User: A lone histidine sits among the helices and loops of a site on Mb3439c, an HTH-type transcriptional regulator from Mycobacterium bovis. What does a nanobody need there?

The target: MTTRPATDRRKMPTGREEVAAAILQAATDLFAERGPAATSIRDIAARSKVNHGLVFRHFGTKDQLVGAVLDHLGTKLTRLLHSEAPADIIERALDRHGRVLARALLDGYPVGQLQQRFPNVAELLDAVRPRYDSDLGARLAVAHALALQFGWRLFAPMLRSATGIDELTGDELRLSVNDAVARILEPH

The starting nanobody, numbered sequentially rather than by an antibody scheme: QLQLVESGGGLVQAGGSMRLSCAASRNELIRNMGWHRQAPGKQRELVAKIDRGDDTYADSVKGRFTISRDNTKNTVYLQMNSLKVEDTAVYYCAALFYYSYGYYWGQGTQVTVSS

A model of the two together, with the target as the first chain:
């Protein structure tokens, strides 16, 4: 007897901003759970308790919604990274963003073209540019640093086992990765 | 390795002054630096922070504490004047680098204000 509850604990969103937030939250959750390819607009509408036509009206195509979810996650991450938030909150946000990004990429979405805002990348690039003689050099250094960071985010369990460093704490690994990033960002 | 090295803590009488300093390692893409403190039985709280030239202070220390930064040395200072017994805490240096995921924390330095 696992019937639907007689009462739904969540109200239907009614204002324009409430509707957009509900859709974004539902899409973010479903994309993190099963990826964009396995998530329909109807799934998002059902989860967010809105008419599926409203999903299109607020966010356009599914590709545009994927981009909006990535922009949303990036903005939240930026705020947390610049705050005094506890480390476990930041780690969960990094995991969520990384998982959605990776699934969208593997599903074939052109996330670099769909995502409109890269505030953390922009800040880092502006800080790095004065150290380099060429803009291309600075951009490549930042790209290499980001590649290292994403690699560890996505593949840490395999990398730790394959190289025999499972005994490092999460904090020890984080410090080591940050040191490597700093070296990559130094001009050569 | 990236490290924050704190100095300057100790024992001081109420009404006195003390200066803390914190030096970051030489590879310095620092977005902000600051000081937090944790008194016995309390949560860690922000004391003062410099974010690209903008100073932020906790209400409880405004007018008494001054944060400053020596950009040539990647060092932040906290000048603490008119110290009160309530200022007794472990003081932690904190820094956010443009590339880091979260703050780096120093080991902490004890400041004890006796009556």
């Amino acid at each position: 007897m696992t019937t639907r509850p007689a009462t739904d604990r969540r109200k239907m969103p009614t204002g324009r901003e409430e509707v957009a937030a509900a859709i974004l939250q539902a899409a973010t959750d479903l994309f993190a759970e099963r990826g964009p390819a396995a998530t329909s607009i109807r799934d998002i509408a059902a989860r967010s308790k809105v008419n599926h036509g409203l999903v299109f009206r607020h966010f356009g195509t599914k590709d545009q919604l994927v981009g909006a979810v990535l922009d949303h996650l990036g903005t939240k991450l930026t705020r947390l990274l610049h705050s005094e938030a506890p480390a476990d909150i930041i780690e969960r946000a990094l995991d969520r963003h990384g998982r959605v990004l990776a699934r969208a990429l593997l599903d074939g979405y052109p996330v670099g073209q769909l995502q409109q805002r890269f505030p953390n990348v922009a800040e880092l690039l502006d800080a790095v540019r004065p150290r380099y003689d060429s803009d291309l050099g600075a951009r490549l250094a930042v790209a290499h640093a980001l590649a290292l960071q994403f690699g560890w985010r996505l593949f840490a369990p395999m990398l730790r086992s394959a190289t025999g460093i499972d005994e490092l704490t999460g904090d020890e690994l984080r410090l080591s990765v940050n040191d490597a990033v700093a070296r990559i960002l130094e001009p050569h | 390795q990236l490290q924050l090295v704190e100095s300057g803590g100790g024992l001081v009488q109420a009404g006195g002054s003390m200066r803390l300093s914190c030096a970051a390692s030489r590879n310095e893409l620092i977005r902000n630096m600051g000081w937090h403190r944790q008194a016995p039985g309390k949560q860690r709280e922000l004391v003062a922070k410099i974010d690209r030239g903008d100073d932020t202070y906790a209400d409880s220390v405004k007018g008494r504490f001054t944060i400053s930064r020596d950009n040539t040395k990647n060092t932040v200072y906290l000048q603490m004047n008119s110290l009160k017994v309530e200022d007794t805490a472990v003081y932690y240096c904190a820094a956010l680098f443009y590339y880091s995921y979260g703050y780096y924390w120093g080991q902490g330095t004890q400041v004890t204000v006796s009556s």

Advisor: Every structure and binding outcome here is a prediction, with no measurement behind it. That histidine, target His82, meets the binder's Arg31, while CDR3 tyrosines lie against the surrounding helices.

User: What does arginine in place of the binder's Gly102 do?

Advisor: Computed binding goes down. This CDR3 glycine only grazes target Leu81 and Ile90. The mutant cannot be placed reliably, so contacts offer no explanation.

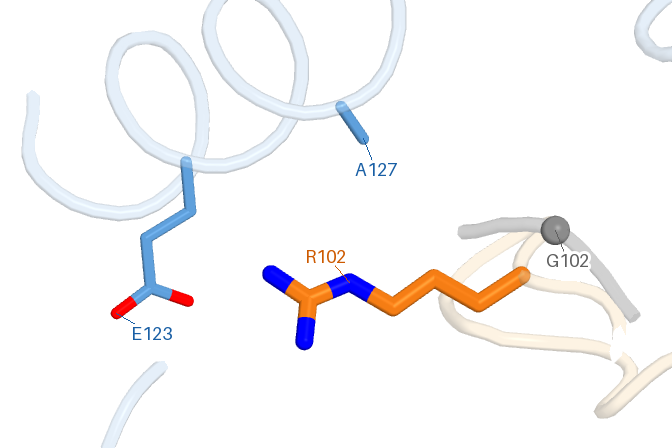
Arginine (orange) in place of Gly102 (gray), with target Glu123 and Ala127 in blue and the old binder laid onto the new pose. Dashes in these pictures mark polar contacts in a single prediction; only those that persist from model to model count as bonds in the text.

User: And arginine in place of Leu96?

Advisor: It is predicted to bind more tightly and becomes the parent, the design carried forward. Leucine at this CDR3 position scarcely reaches target Leu81. Arginine hydrogen-bonds to the backbone of Leu81 and Ser83, suggesting that a long donor suits their carbonyls. Binder Tyr103 also gains a hydrogen bond to target Glu84.

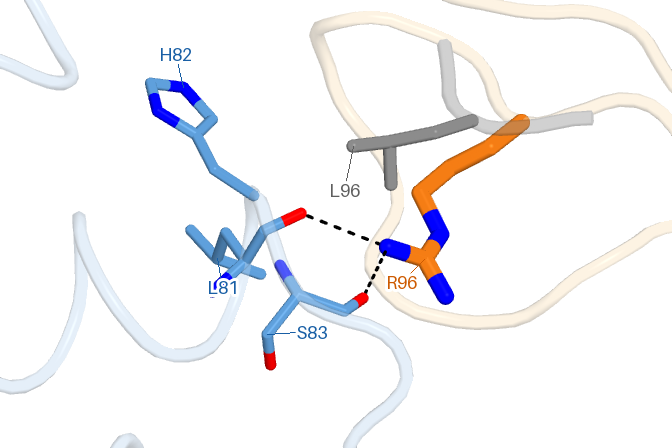
Arginine in place of Leu96, with target Leu81, His82 and Ser83.

User: How about tryptophan in place of Tyr101, also in CDR3?

Advisor: By the model, it is probably less likely to bind. Tryptophan keeps target Leu81 and Leu94 but trades Ile90 and Arg174 for Leu77 and Gln149. Losing tyrosine's hydrogen bond to target Glu91 may be the cost.

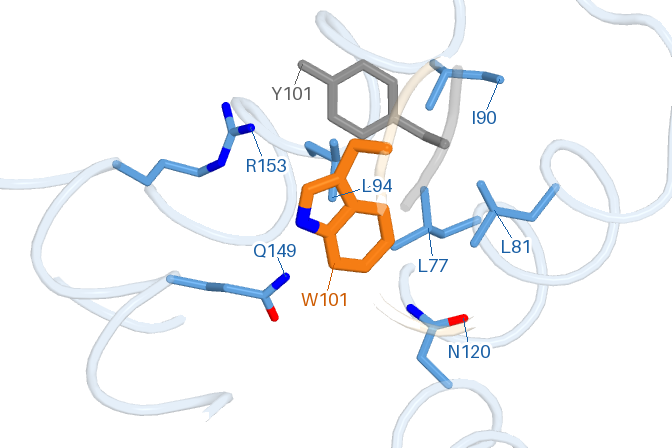
Tryptophan in place of Tyr101, with target residues including Leu77, Leu81, Leu94 and Gln149.

User: What about valine in place of Arg52, in CDR2?

Advisor: The mutation is predicted to be damaging. Arginine forms a salt bridge with target Glu123, whereas valine makes no lasting contact, presumably lacking both reach and charge.

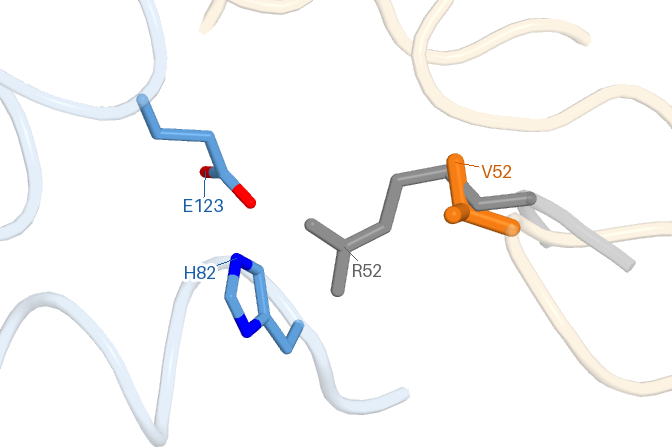
Valine in place of Arg52, with target His82 and Glu123.

User: Glutamate in place of Gly102?

Advisor: Computed binding hardly moves, so glycine stays. Glutamate turns a glancing contact with target Arg174 into a salt bridge, but binder Arg96 loses its bond to target Ser83, among other shifts that may cancel the gain.

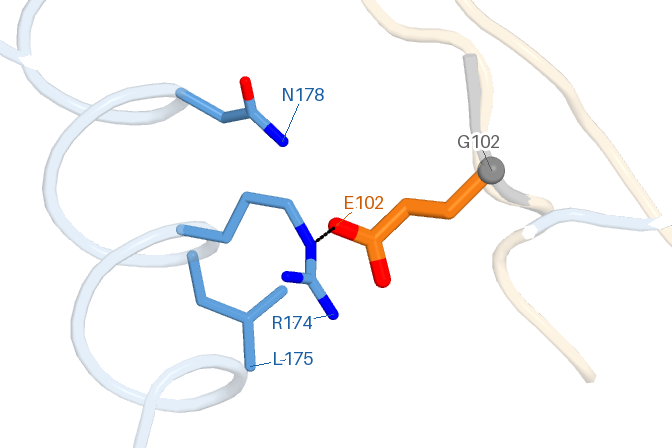
Glutamate in place of Gly102, with target Arg174, Leu175 and Asn178.

User: How does the trial of threonine in place of Tyr99 go?

Advisor: Computed binding probably goes down. This CDR3 tyrosine rests against target Asn178, Val181, Ala182 and Leu185, its backbone hydrogen-bonded to Gln149. Threonine packs only against Ala182, and the backbone bond moves to Asn178. It seems too small to cover this largely nonpolar patch.

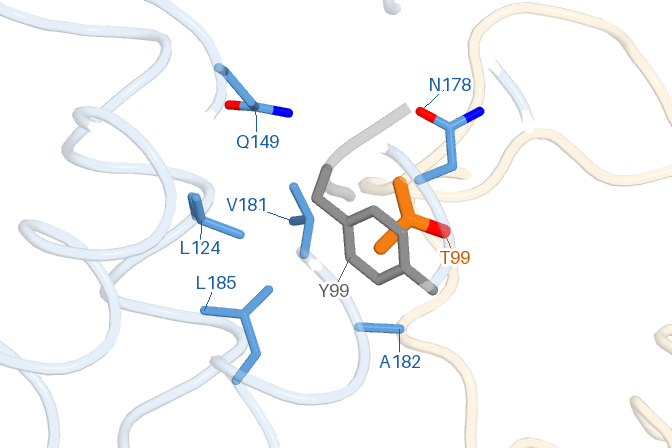
Threonine in place of Tyr99, with target residues including Gln149, Asn178, Val181, Ala182 and Leu185.

User: And leucine in place of Glu28, in CDR1?

Advisor: It is predicted to bind more weakly. Leucine removes a negative charge near target Glu186 and touches Ala182, but gives up glutamate's contact with target Arg131. That contact may be worth more than the relief from repulsion.

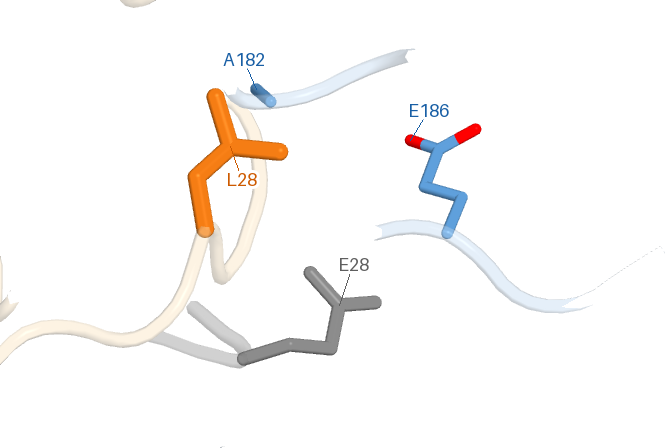
Leucine in place of Glu28, with target Ala182 and Glu186 and the old binder laid onto the new pose.

User: Tyrosine in place of Arg31, in the same loop?

Advisor: That design is less likely to bind, by the model. Tyrosine preserves the packing and hydrogen bond with target His82 but cannot form the salt bridge to Glu123, which suggests the positive charge matters.

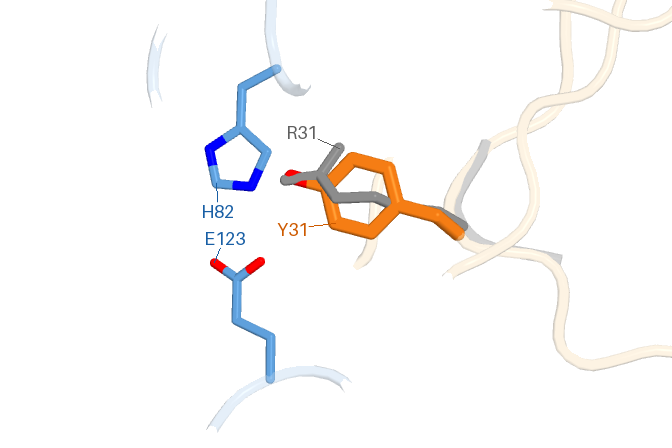
Tyrosine in place of Arg31, with target His82 and Glu123.

User: What happens with tryptophan in place of Leu29?

Advisor: It is predicted to be tolerated, without a gain, so the parent stands. The CDR1 leucine lies against target Ala127, Val128, Arg131 and Leu185. Tryptophan leaves Ala127, adds Ala182 and hydrogen-bonds to Glu186. Binder Arg52 loses its salt bridge, perhaps offsetting the broader packing.

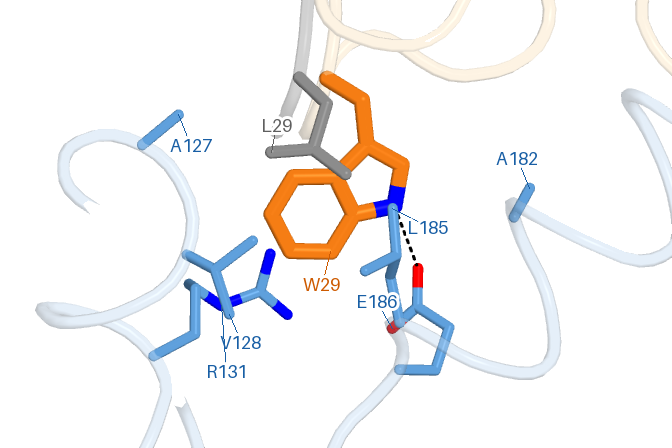
Tryptophan in place of Leu29, with target Ala127, Val128, Arg131, Ala182, Leu185 and Glu186.

User: Arginine in place of Tyr99?

Advisor: Computed binding goes down. Arginine gains a salt bridge to target Asp179 but loses Val181, Leu185 and the backbone bond to Gln149. A charge pair appears to be a poor substitute for the ring's packing.

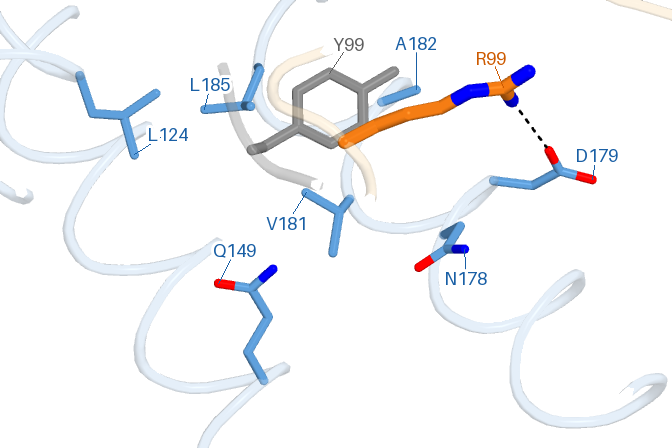
Arginine in place of Tyr99, with target residues including Gln149, Asp179, Val181 and Leu185.

User: And phenylalanine in place of Tyr99?

Advisor: Predicted binding is about the same, and the parent keeps tyrosine. Phenylalanine reproduces the packing and the backbone bond to target Gln149, implying that the ring matters and the hydroxyl is dispensable.

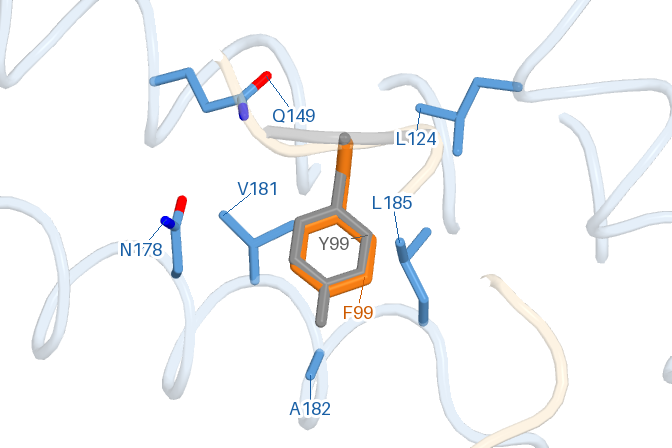
Phenylalanine in place of Tyr99, with target residues including Gln149, Asn178, Val181, Ala182 and Leu185.

User: What about serine in place of Tyr101?

Advisor: The mutation is predicted to be advantageous and joins Arg96 in the parent. Serine gives up target Leu81, Leu94 and Arg174, yet sits against Ile90 and Glu91 and keeps the Glu91 hydrogen bond. Together with the tryptophan trial, this suggests that a compact hydroxyl suits the spot better than bulk. Binder Asp51 also takes over from Arg31 in hydrogen-bonding to target His82.

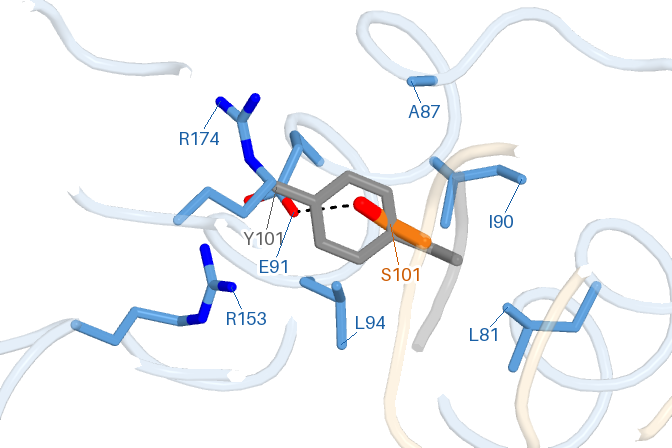
Serine in place of Tyr101, with target residues including Leu81, Ile90, Glu91 and Leu94.

User: On this parent, what does arginine in place of Gly102 do?

Advisor: Computed binding stays level, and glycine remains. Both residues merely brush target Ala87, and arginine adds only a faint touch on Leu175.

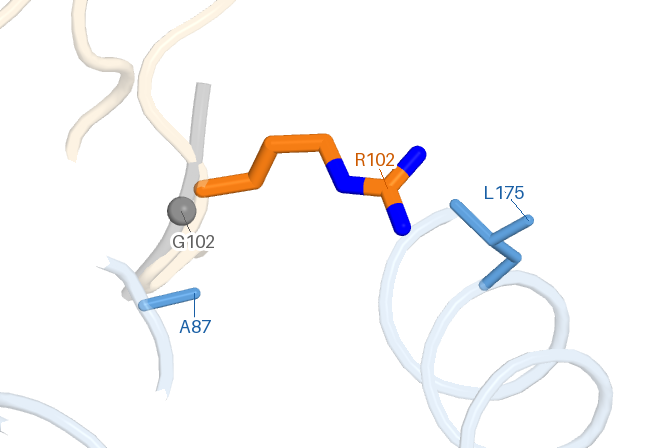
Arginine in place of Gly102, with target Ala87 and Leu175.

User: Asparagine in place of Tyr103, next along CDR3?

Advisor: It is about as likely to bind, by the model, so the parent is unchanged. Tyrosine leans on target Glu84 and hydrogen-bonds to it, while asparagine has no stable partner. That contact appears expendable.

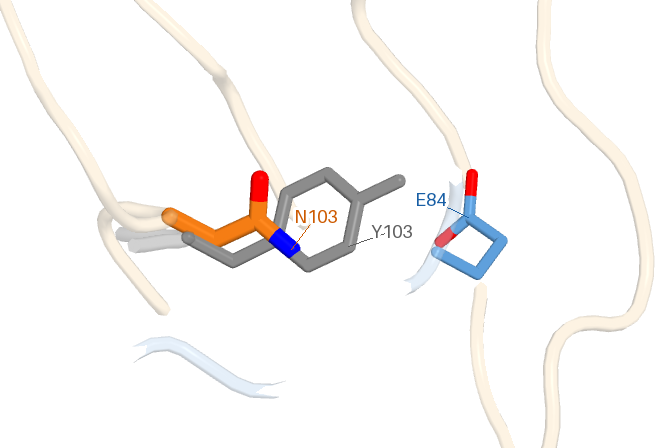
Asparagine in place of Tyr103, with target Glu84.

User: And arginine in place of Tyr103?

Advisor: This too is predicted to be neutral and is not kept. Arginine forms a salt bridge with target Glu84 and bonds to its backbone. The binder may already serve that glutamate well enough through other residues.

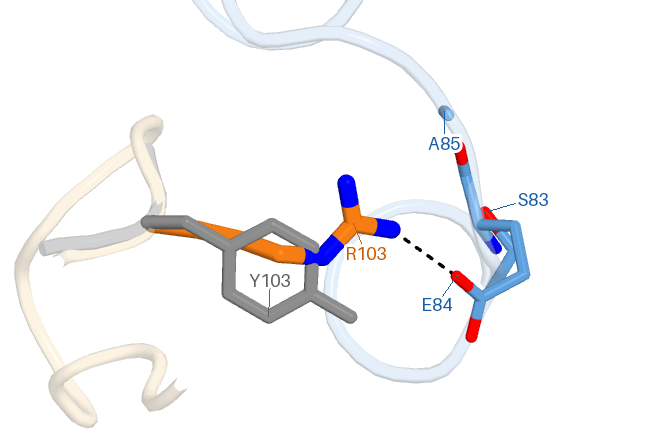
Arginine in place of Tyr103, with target Ser83, Glu84 and Ala85.

User: How does asparagine in place of Tyr104 fare?

Advisor: Computed binding goes up, making this the new parent. The CDR3 tyrosine touches target Leu175 and hydrogen-bonds to Asn178, whereas asparagine holds no steady contact. Nothing is gained elsewhere, so the contacts do not explain the improvement.

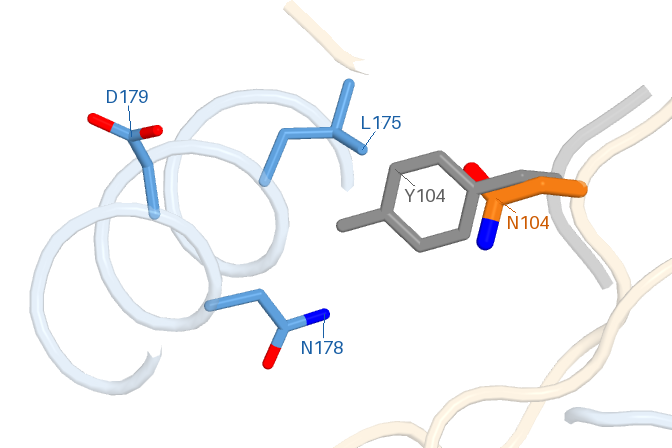
Asparagine in place of Tyr104, with target Leu175, Asn178 and Asp179.

User: With Asn104 present, what of arginine in place of Gly102?

Advisor: It is predicted to bind more weakly. Where glycine skims target Ala87, arginine packs against it and forms a salt bridge with Asp171, but also presses against target Arg174. Repulsion between the arginines may outweigh the bridge in this pose.

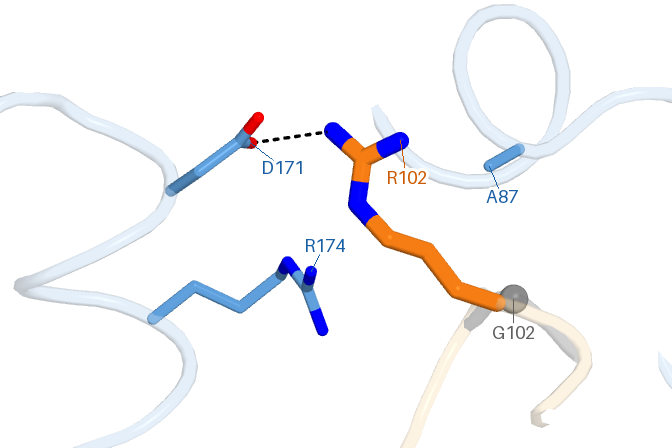
Arginine in place of Gly102, with target Ala87, Asp171 and Arg174.

User: Which design comes out best overall?

Advisor: The one with arginine in place of Leu96, serine in place of Tyr101 and asparagine in place of Tyr104. It is far more likely to bind than the start, by the model, with moderate confidence in its interface.

Its sequence: QLQLVESGGGLVQAGGSMRLSCAASRNELIRNMGWHRQAPGKQRELVAKIDRGDDTYADSVKGRFTISRDNTKNTVYLQMNSLKVEDTAVYYCAARFYYSSGYNWGQGTQVTVSS

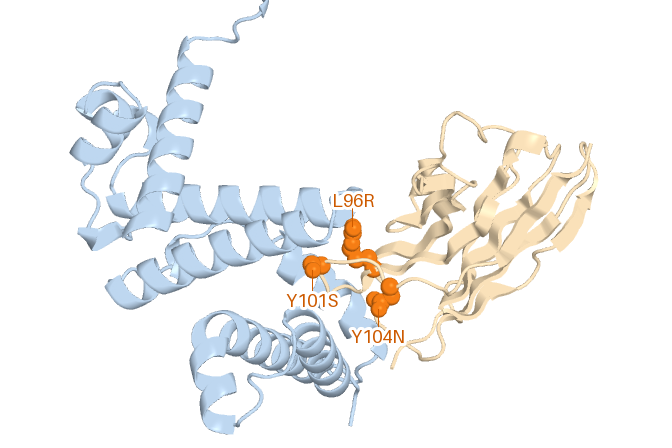
The whole complex, with the target pale blue, the binder pale orange and its Arg96, Ser101 and Asn104 side chains as orange spheres.

User: So what does this target want from a binder?

Advisor: The predictions favor long, positive side chains around its histidine. Binder Arg31 and Arg52 lie against target His82 and pair with Glu123, although the Arg52 bridge disappears in some neutral trials. Binder Arg96 bonds to the target backbone on either side of His82. Binder Lys49 pairs with target Glu84, though no trial tests it.

On the nonpolar helical surface, they favor an aromatic ring at binder position 99, against target Val181 and Ala182, and accept leucine or tryptophan at position 29. At 101, they prefer a small hydroxyl that reaches target Glu91. Position 103 is permissive, and asparagine beats tyrosine at 104 for no evident reason.

They argue against removing the binder's charges at 28, 31 or 52, losing the ring at 99 and, probably, enlarging 101. Arginine at 102 is neutral at best. Nor is a new salt bridge enough in itself: those formed at 99, 102 and 103 bring no gain in computed binding.